The target is a DUF2922 domain-containing protein from Eubacteriales, possibly a single domain of it: MAKSLIMVFQNEAGKNVSISIPNVKDEITENDVKVVMQNIIEKNIFTSTGGDLITIMSAQVVNRDVQELSVR

The starting nanobody, numbered sequentially along the chain: EVQLVESGGGQVETGGSLRLSCQASGSVSSILLMAWFRQRPGKEREFVATILSGNDETTYGSSVKGRFTISRDNAKSTVYLQMNSLKPEDTAVYYCYALMLRSESWGQGTQVTVSS

The predicted pose of the binder on its target:
């Protein structure tokens, strides 16, 4: 089952910035995500129009289930 | 585990262009994003460009925006950095980087030298 990881940060201008990564196949724990988000901030890997990402705001895993219906 | 191999570095004149390549191998499906960093002489390693897995969203450091382009060939598990309008200030060792959920990988670096 494919999952999307959504990570929300706040930039230097006080605006929220979302980074969404689809099709994460690995098991995802809260600690794993916290470490990833800290890394993104520490290495300045992702910037925005309002400056660098400086604060972790939230994260969520979105699962999508598809039920195929028989119509033939 | 992911291994990264950079290539494409070299010497070029001011105003010239180079294209760096970074080929990923191993557990490449676990990569969340790939990036380029550089270390200029006497400076700390600094961010250059990032590309996200899956949606190809990119970001750039302010000193390279408009001159450098990061891109990906998913079939080859390869990320590129097209460097145009090169300046002597771009002289550095360029490092490929990959971030996974529980690990990170760095390439060994490729030297880019921009002469006057």
């Amino acid at each position: 089952m494919a999952k999307s990881l959504i990570m929300v940060f706040q930039n230097e201008a006080g605006k929220n910035v979302s980074i969404s990564i689809p099709n994460v196949k690995d098991e995802i724990t809260e600690n794993d995500v916290k470490v990833v988000m800290q890394n993104i901030i520490e290495k300045n890997i992702f910037t925005s129009t309002g400056g660098d990402l400086i604060t972790i705001m939230s994260a969520q895993v979105v699962n999508r289930d598809v039920q195929e219906l028989s119509v033939r | 585990e992911v291994q990264l191999v950079e290539s494409g570095g070299g010497q070029v004149e001011t105003g010239g262009s180079l294209r760096l390549s970074c080929q990923a191998s191993g557990s490449v499906s676990s990569i969340l994003l790939m990036a380029w960093f550089r270390q200029r002489p006497g400076k700390e390693r600094e961010f250059v460009a990032t590309i996200l897995s899956g949606n190809d969203e990119t970001t750039y450091g302010s000193s390279v925006k408009g001159r450098f382009t990061i891109s990906r060939d998913n079939a080859k598990s390869t990320v590129y950095l097209q460097m145009n309008s090169l300046k002597p200030e771009d002289t550095a060792v360029y490092y490929c980087y990959a971030l996974m959920l529980r690990s990170e990988s760095w390439g060994q670096g490729t030297q880019v030298t921009v002469s006057s």

All structures here are computed, and effects on binding are judged from those models rather than measured.

The first mutant is L99Y/L101G, and predicted affinity falls sharply from the starting design. In CDR3, L99 lies against target I40 and L101 against target I28 and D32, but the mutant has no reliable bound model. Tyrosine may crowd the first site while glycine empties the second, though their effects cannot be separated. The starting design remains the running best.

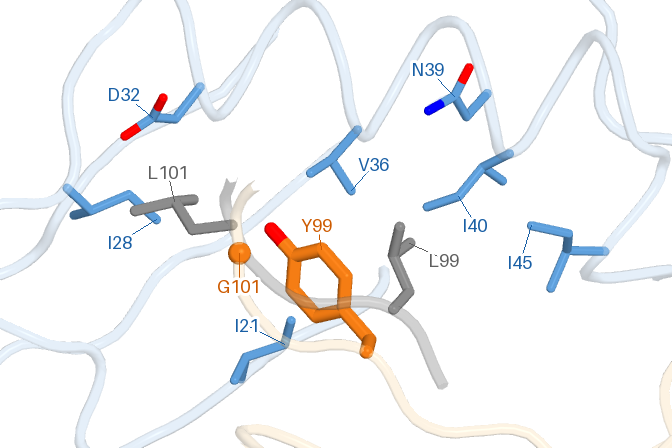
L99Y/L101G near target I28, D32 and I40, with old side chains in gray, new ones in orange and target residues in blue. Here and below, any dashes link polar atoms that lie close in one sampled model; the discussion ignores those that don't recur across predictions.

With G54L/E104A, predicted affinity drops steeply. G54 in CDR2 only grazes target P22, whereas E104 in CDR3 hydrogen-bonds to target N39 and forms a salt bridge with K43. The mutant cannot be placed on the target with confidence. Alanine can make neither polar interaction, a plausible cost, and leucine may also fit poorly in place of glycine.

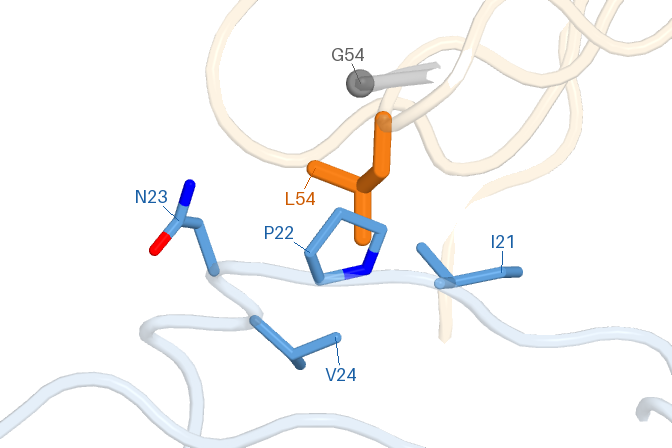
G54L laid onto the earlier design's pose, near target I21, P22 and N23.

S30H/L52M leaves predicted affinity about level. In CDR1, S30 hardly reaches target D26, while histidine rests against K25 and D26. In CDR2, methionine keeps the leucine's contacts with target I19 and F46 and adds I21. Binder L33 and T50 pick up target F46 and binder N55 meets P22, but binder L99 leaves I40. The added contacts bring no net benefit, and neither swap is kept.

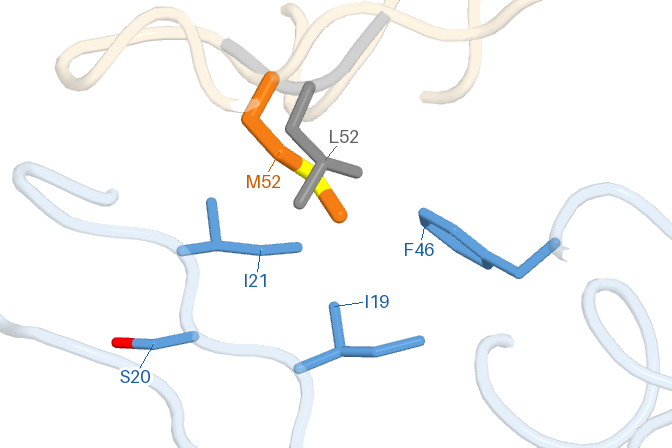
L52M beside target I19, I21 and F46.

Predicted affinity falls for L52F/G54F. F52 touches target I19 and F46 as leucine did, and F54 now lies on target I21 and P22. Binder N55, however, loses its hydrogen bond to the target S20 backbone. Target I45 gains binder F37 but loses binder T50 and Y97. The added rings may shift the nanobody enough to spoil its fit around I45.

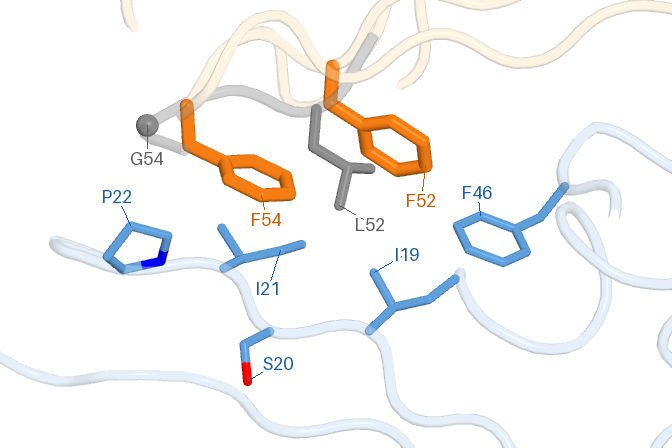
L52F/G54F near target I19, I21, P22 and F46.

L99Y/R102N brings a large fall in predicted affinity, and no dependable complex emerges. Besides replacing the leucine on target I40, it removes a CDR3 arginine that forms a salt bridge with target D32 and hydrogen-bonds to the E27 backbone. Asparagine is shorter and uncharged, so it cannot supply that bridge. Both mutants with tyrosine at 99 fare badly, but each carries another swap that could be responsible.

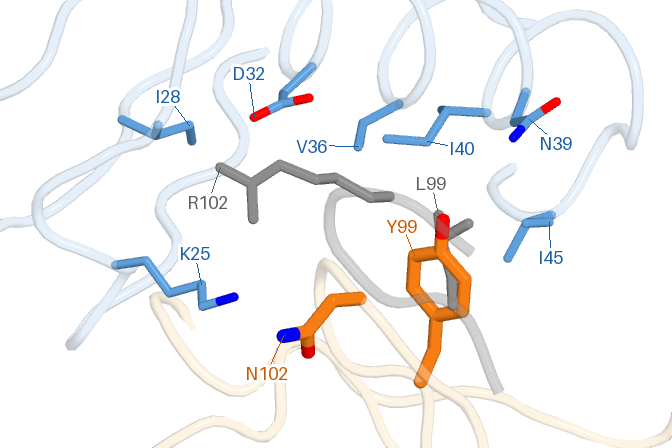
L99Y/R102N near target I28, D32 and I40.

For L52I alone, predicted affinity rises. The side chain stays on target F46 and trades I19 for I21. Binder L33 and T50 also gain F46, while binder N55 exchanges its hydrogen bond to the target S20 backbone for contact with P22. Isoleucine branches closer to the backbone and may fit this hydrophobic patch more snugly. S30H/L52M made similar contacts without a gain, so shape probably matters beyond which residues touch. This mutant becomes the running best.

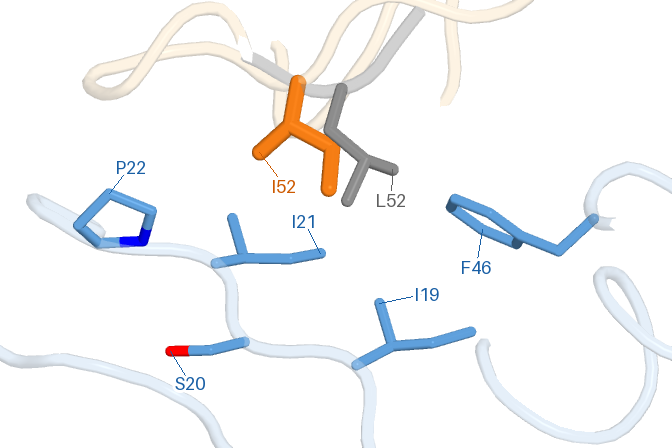
L52I among target I19, S20, I21, P22 and F46.

T50W/I52W sends predicted affinity far below the running best. In CDR2, T50 hydrogen-bonds to the target I45 backbone and sits against I45 and F46, while I52 covers target I21 and F46. No trustworthy pose is found with the tryptophans. They remove the threonine hydroxyl and probably add more bulk than this closely packed region can hold.

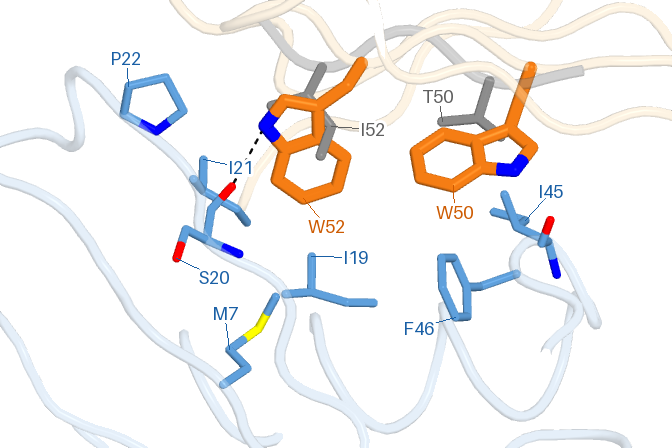
T50W/I52W near target I21, I45 and F46.

Next is S29A/G54A, for which predicted affinity falls a long way. S29 in CDR1 just brushes target K25, and alanine has no lasting contact. A54 presses on target P22, where glycine only skimmed P22 and N23. Binder S30 loses the hydrogen bond it makes to target D26 in the running best, and binder I52 leaves I21. Every mutant with a side chain at 54 has done worse, suggesting a need for glycine's small size or flexibility, although none changes that position alone.

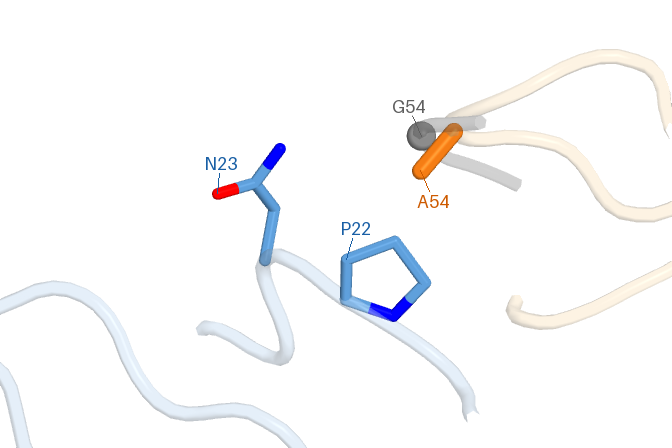
G54A next to target P22 and N23.

Predicted affinity also drops heavily with L101Q/R102E, whose bound arrangement is uncertain. In the running best, L101 lies on target D26 and I28, and R102 engages target D32 and the E27 backbone. Glutamine makes the first site polar, and glutamate puts a negative charge where a positive one faced an acidic stretch. Repulsion is a likely contributor.

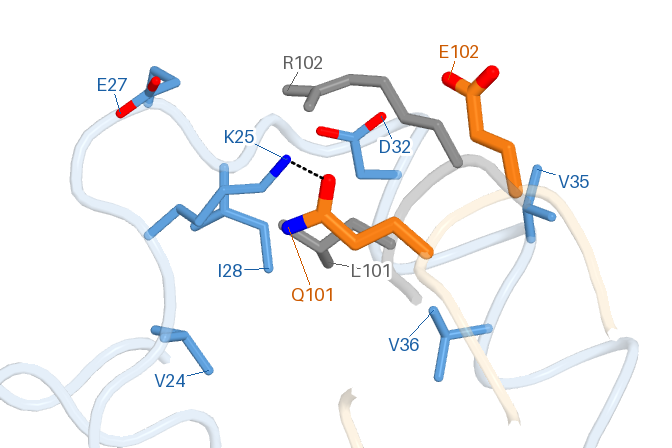
L101Q/R102E near target E27, I28 and D32.

S29D/Y97W raises predicted affinity. Like serine, D29 makes only glancing contact with target K25, and W97 in CDR3 lies on target K43 and I45 just as tyrosine did. The contacts therefore do not explain the gain. The larger ring may cover those side chains better, or aspartate may feel the charge of K25. Both swaps enter the running best.

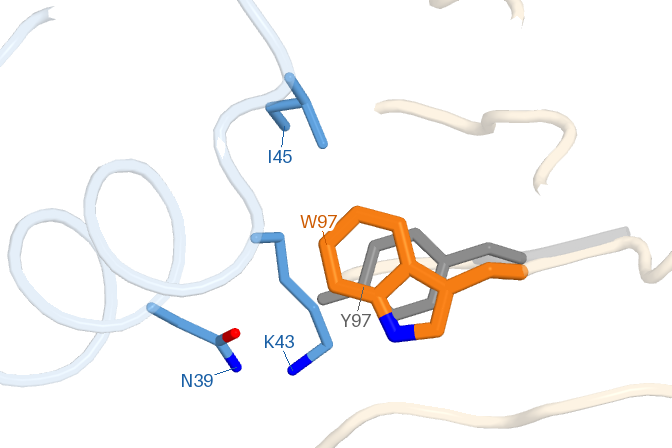
Y97W beside target N39, K43 and I45.

The single swap L33F lowers predicted affinity greatly. This CDR1 leucine sits on target I45 and F46, and phenylalanine keeps both while also reaching I21 and I40. Meanwhile, binder E104 loses its hydrogen bond to target N39. The ring touches more of the target, but it may be too large for the space and push nearby interactions out of line.

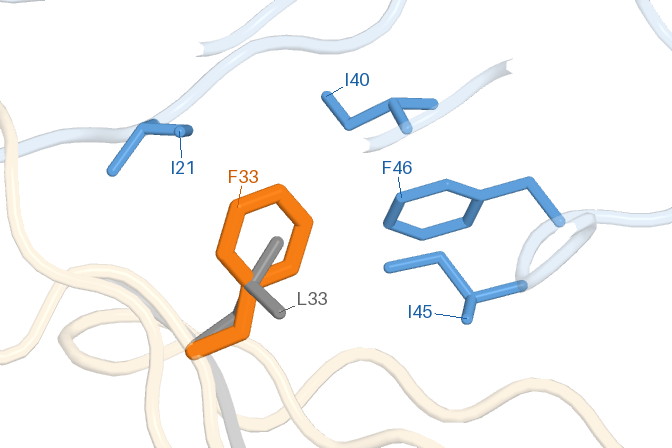
L33F among target I21, I40, I45 and F46.

With L99P, the fall in predicted affinity is again large. In the running best, L99 only lightly touches target V36, N39 and I40, and proline holds no consistent contact. Further away, binder T50 loses its hydrogen bond to the target I45 backbone and binder T59 leaves target T47. Proline restricts the backbone and lacks an amide hydrogen, so it may distort CDR3 and change how the whole nanobody sits.

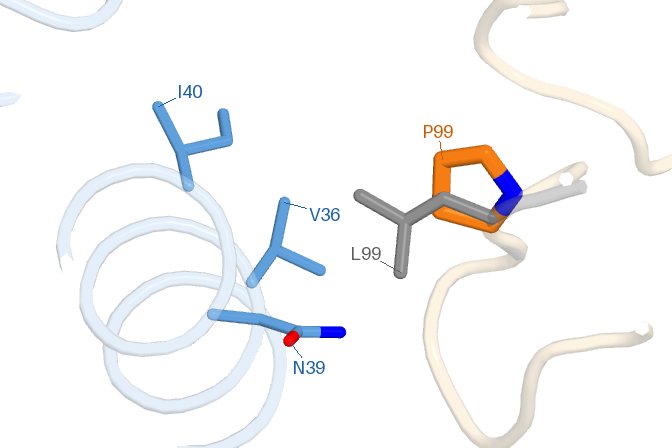
L99P near target V36, N39 and I40.

Predicted affinity climbs with T59H/L101I. T59 in CDR2 rests against target F46 and T47. Histidine keeps F46 and hydrogen-bonds to T47, including its backbone. I101 touches the same target residues as leucine, D26, I28 and D32, while binder L32 loses target V36. The new hydrogen bonds are the likelier source of the gain, though this mutant alone cannot establish that. Both swaps are carried into the running best.

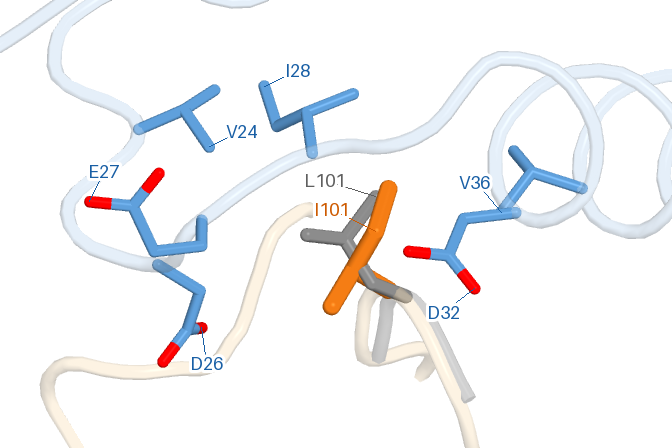
L101I near target D26, I28 and D32.

I52Q/E104L cuts predicted affinity severely and yields no convincing pose. Glutamine brings a polar amide to the hydrophobic site on target I21 and F46. Leucine removes the carboxylate that pairs with target N39 and K43. Each swap mismatches the chemistry of its site, and either could account for the result.

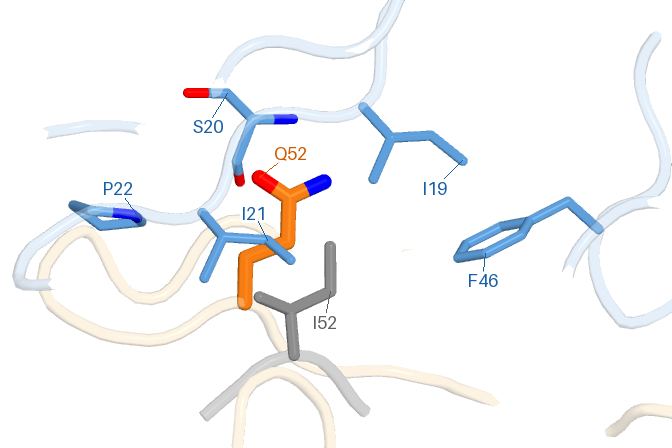
I52Q near target I19, I21 and F46.

The reversion I101L leaves predicted affinity essentially unchanged. Leucine and isoleucine both lie against target D26, I28 and D32, so this site appears to accept either shape. That points to histidine at 59 as the main contributor in T59H/L101I. The running best retains I101.

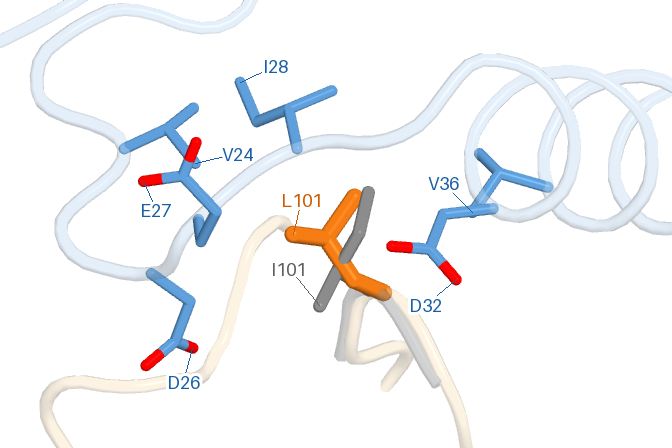
I101L beside target D26, I28 and D32.

For D29E/H59V, predicted affinity falls steeply. E29 gives up the aspartate's faint contact with target K25. V59 still touches target F46, but its side chain cannot hydrogen-bond and the links to T47 disappear. Binder S30 and T50 also lose their hydrogen bonds to target D26 and the I45 backbone. New contacts from binder L32 to target V36 and binder L99 to N39 apparently do not compensate.

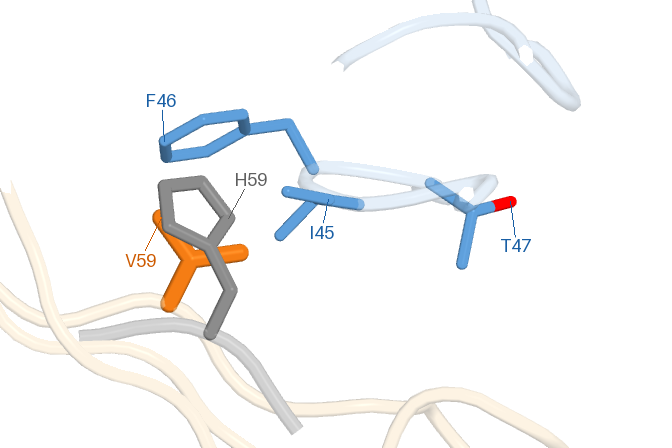
H59V near target I45, F46 and T47.

E104P reduces predicted affinity. Proline scarcely touches target N39, and the glutamate's hydrogen bond to N39 and salt bridge with K43 are gone. Along CDR3, I101 leaves target D26 and I28, and R102 loses its bond to the E27 backbone, although binder L32 and L99 gain target V36 and N39. The cost may reflect both lost polar pairing and a reshaped loop.

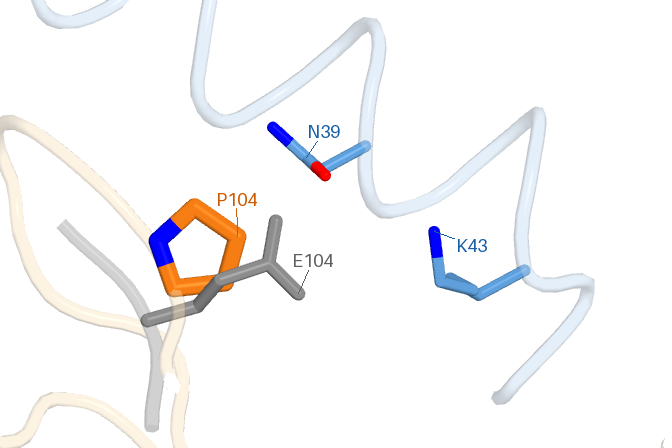
E104P beside target N39 and K43.

Restoring two starting residues with I52L/H59T makes predicted affinity fall far below the running best. L52 moves from target I21 back to I19 while keeping F46, and T59 holds F46 but loses T47. Binder L32 regains target V36, but the hydrogen bonds from binder S30 to target D26 and binder T50 to the I45 backbone vanish. The result agrees with the earlier gains at 52 and 59, without showing how the loss divides.

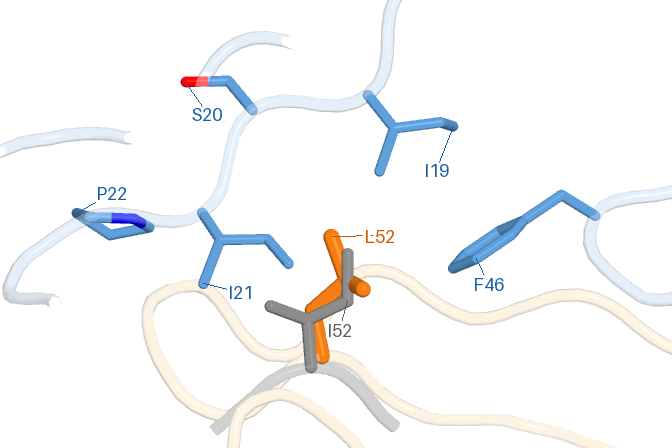
I52L among target I19, I21 and F46.

With H59T/E104Q, predicted affinity falls. T59 touches target F46 and T47 without the histidine's hydrogen bonds. Q104 hydrogen-bonds to target N39 and K43 but has no charge for a salt bridge. Binder S30 loses its bond to target D26 and binder T50 packs less against I45, while binder L32 gains V36. Glutamine seems to preserve part of the glutamate's role, though its cost cannot be separated from that of threonine.

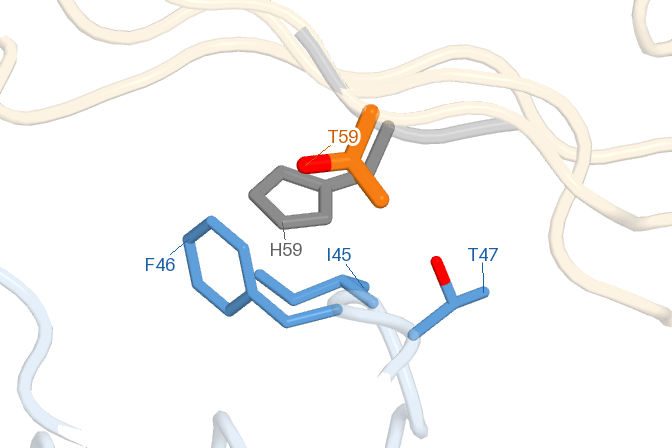
H59T near target I45, F46 and T47.

The best design overall carries S29D/L52I/T59H/Y97W/L101I. Its modelled interface is confident, and its predicted affinity is far above that of the starting nanobody.

Final sequence: EVQLVESGGGQVETGGSLRLSCQASGSVDSILLMAWFRQRPGKEREFVATIISGNDETHYGSSVKGRFTISRDNAKSTVYLQMNSLKPEDTAVYYCWALMIRSESWGQGTQVTVSS

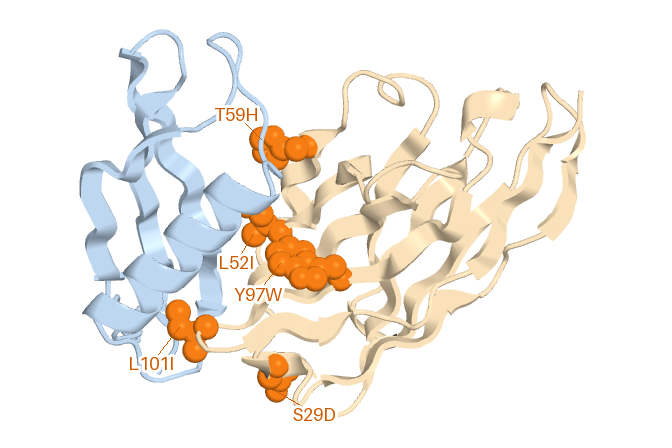
The final complex, with the target in pale blue, the binder in pale orange and side chains that differ from the start as orange spheres.

The predictions favor a close, moderately sized hydrophobic fit around target I21, I45 and F46. On the binder, that means leucine at 33, isoleucine at 52 and threonine at 50, which also hydrogen-bonds to the target I45 backbone. Binder F37, W97 and W106 lie against target K43, with F37, W97 and binder F47 also covering I45. Leucine suits 99 beside target I40, and either leucine or isoleucine suits 101 beside I28.

Around this core, the models favor matched polar partners: histidine at 59 for target T47, arginine at 102 for target D32 and the E27 backbone, and glutamate at 104 for target N39 and K43. Binder S30 adds a hydrogen bond to target D26. D29 and W97 are favored as a pair, with their separate contributions unknown.

The clearest things to avoid, each tested alone, are phenylalanine at 33 and proline at 99 or 104. Evidence from paired swaps also argues against aromatic bulk at 50, 52 or 99, replacing glycine at 54, polar or missing side chains at 101, a polar residue at 52, and giving up the charges at 102 and 104. On this target, extra contacts do not reliably raise predicted affinity, and the favored designs keep the hydrophobic fit and its surrounding hydrogen bonds together.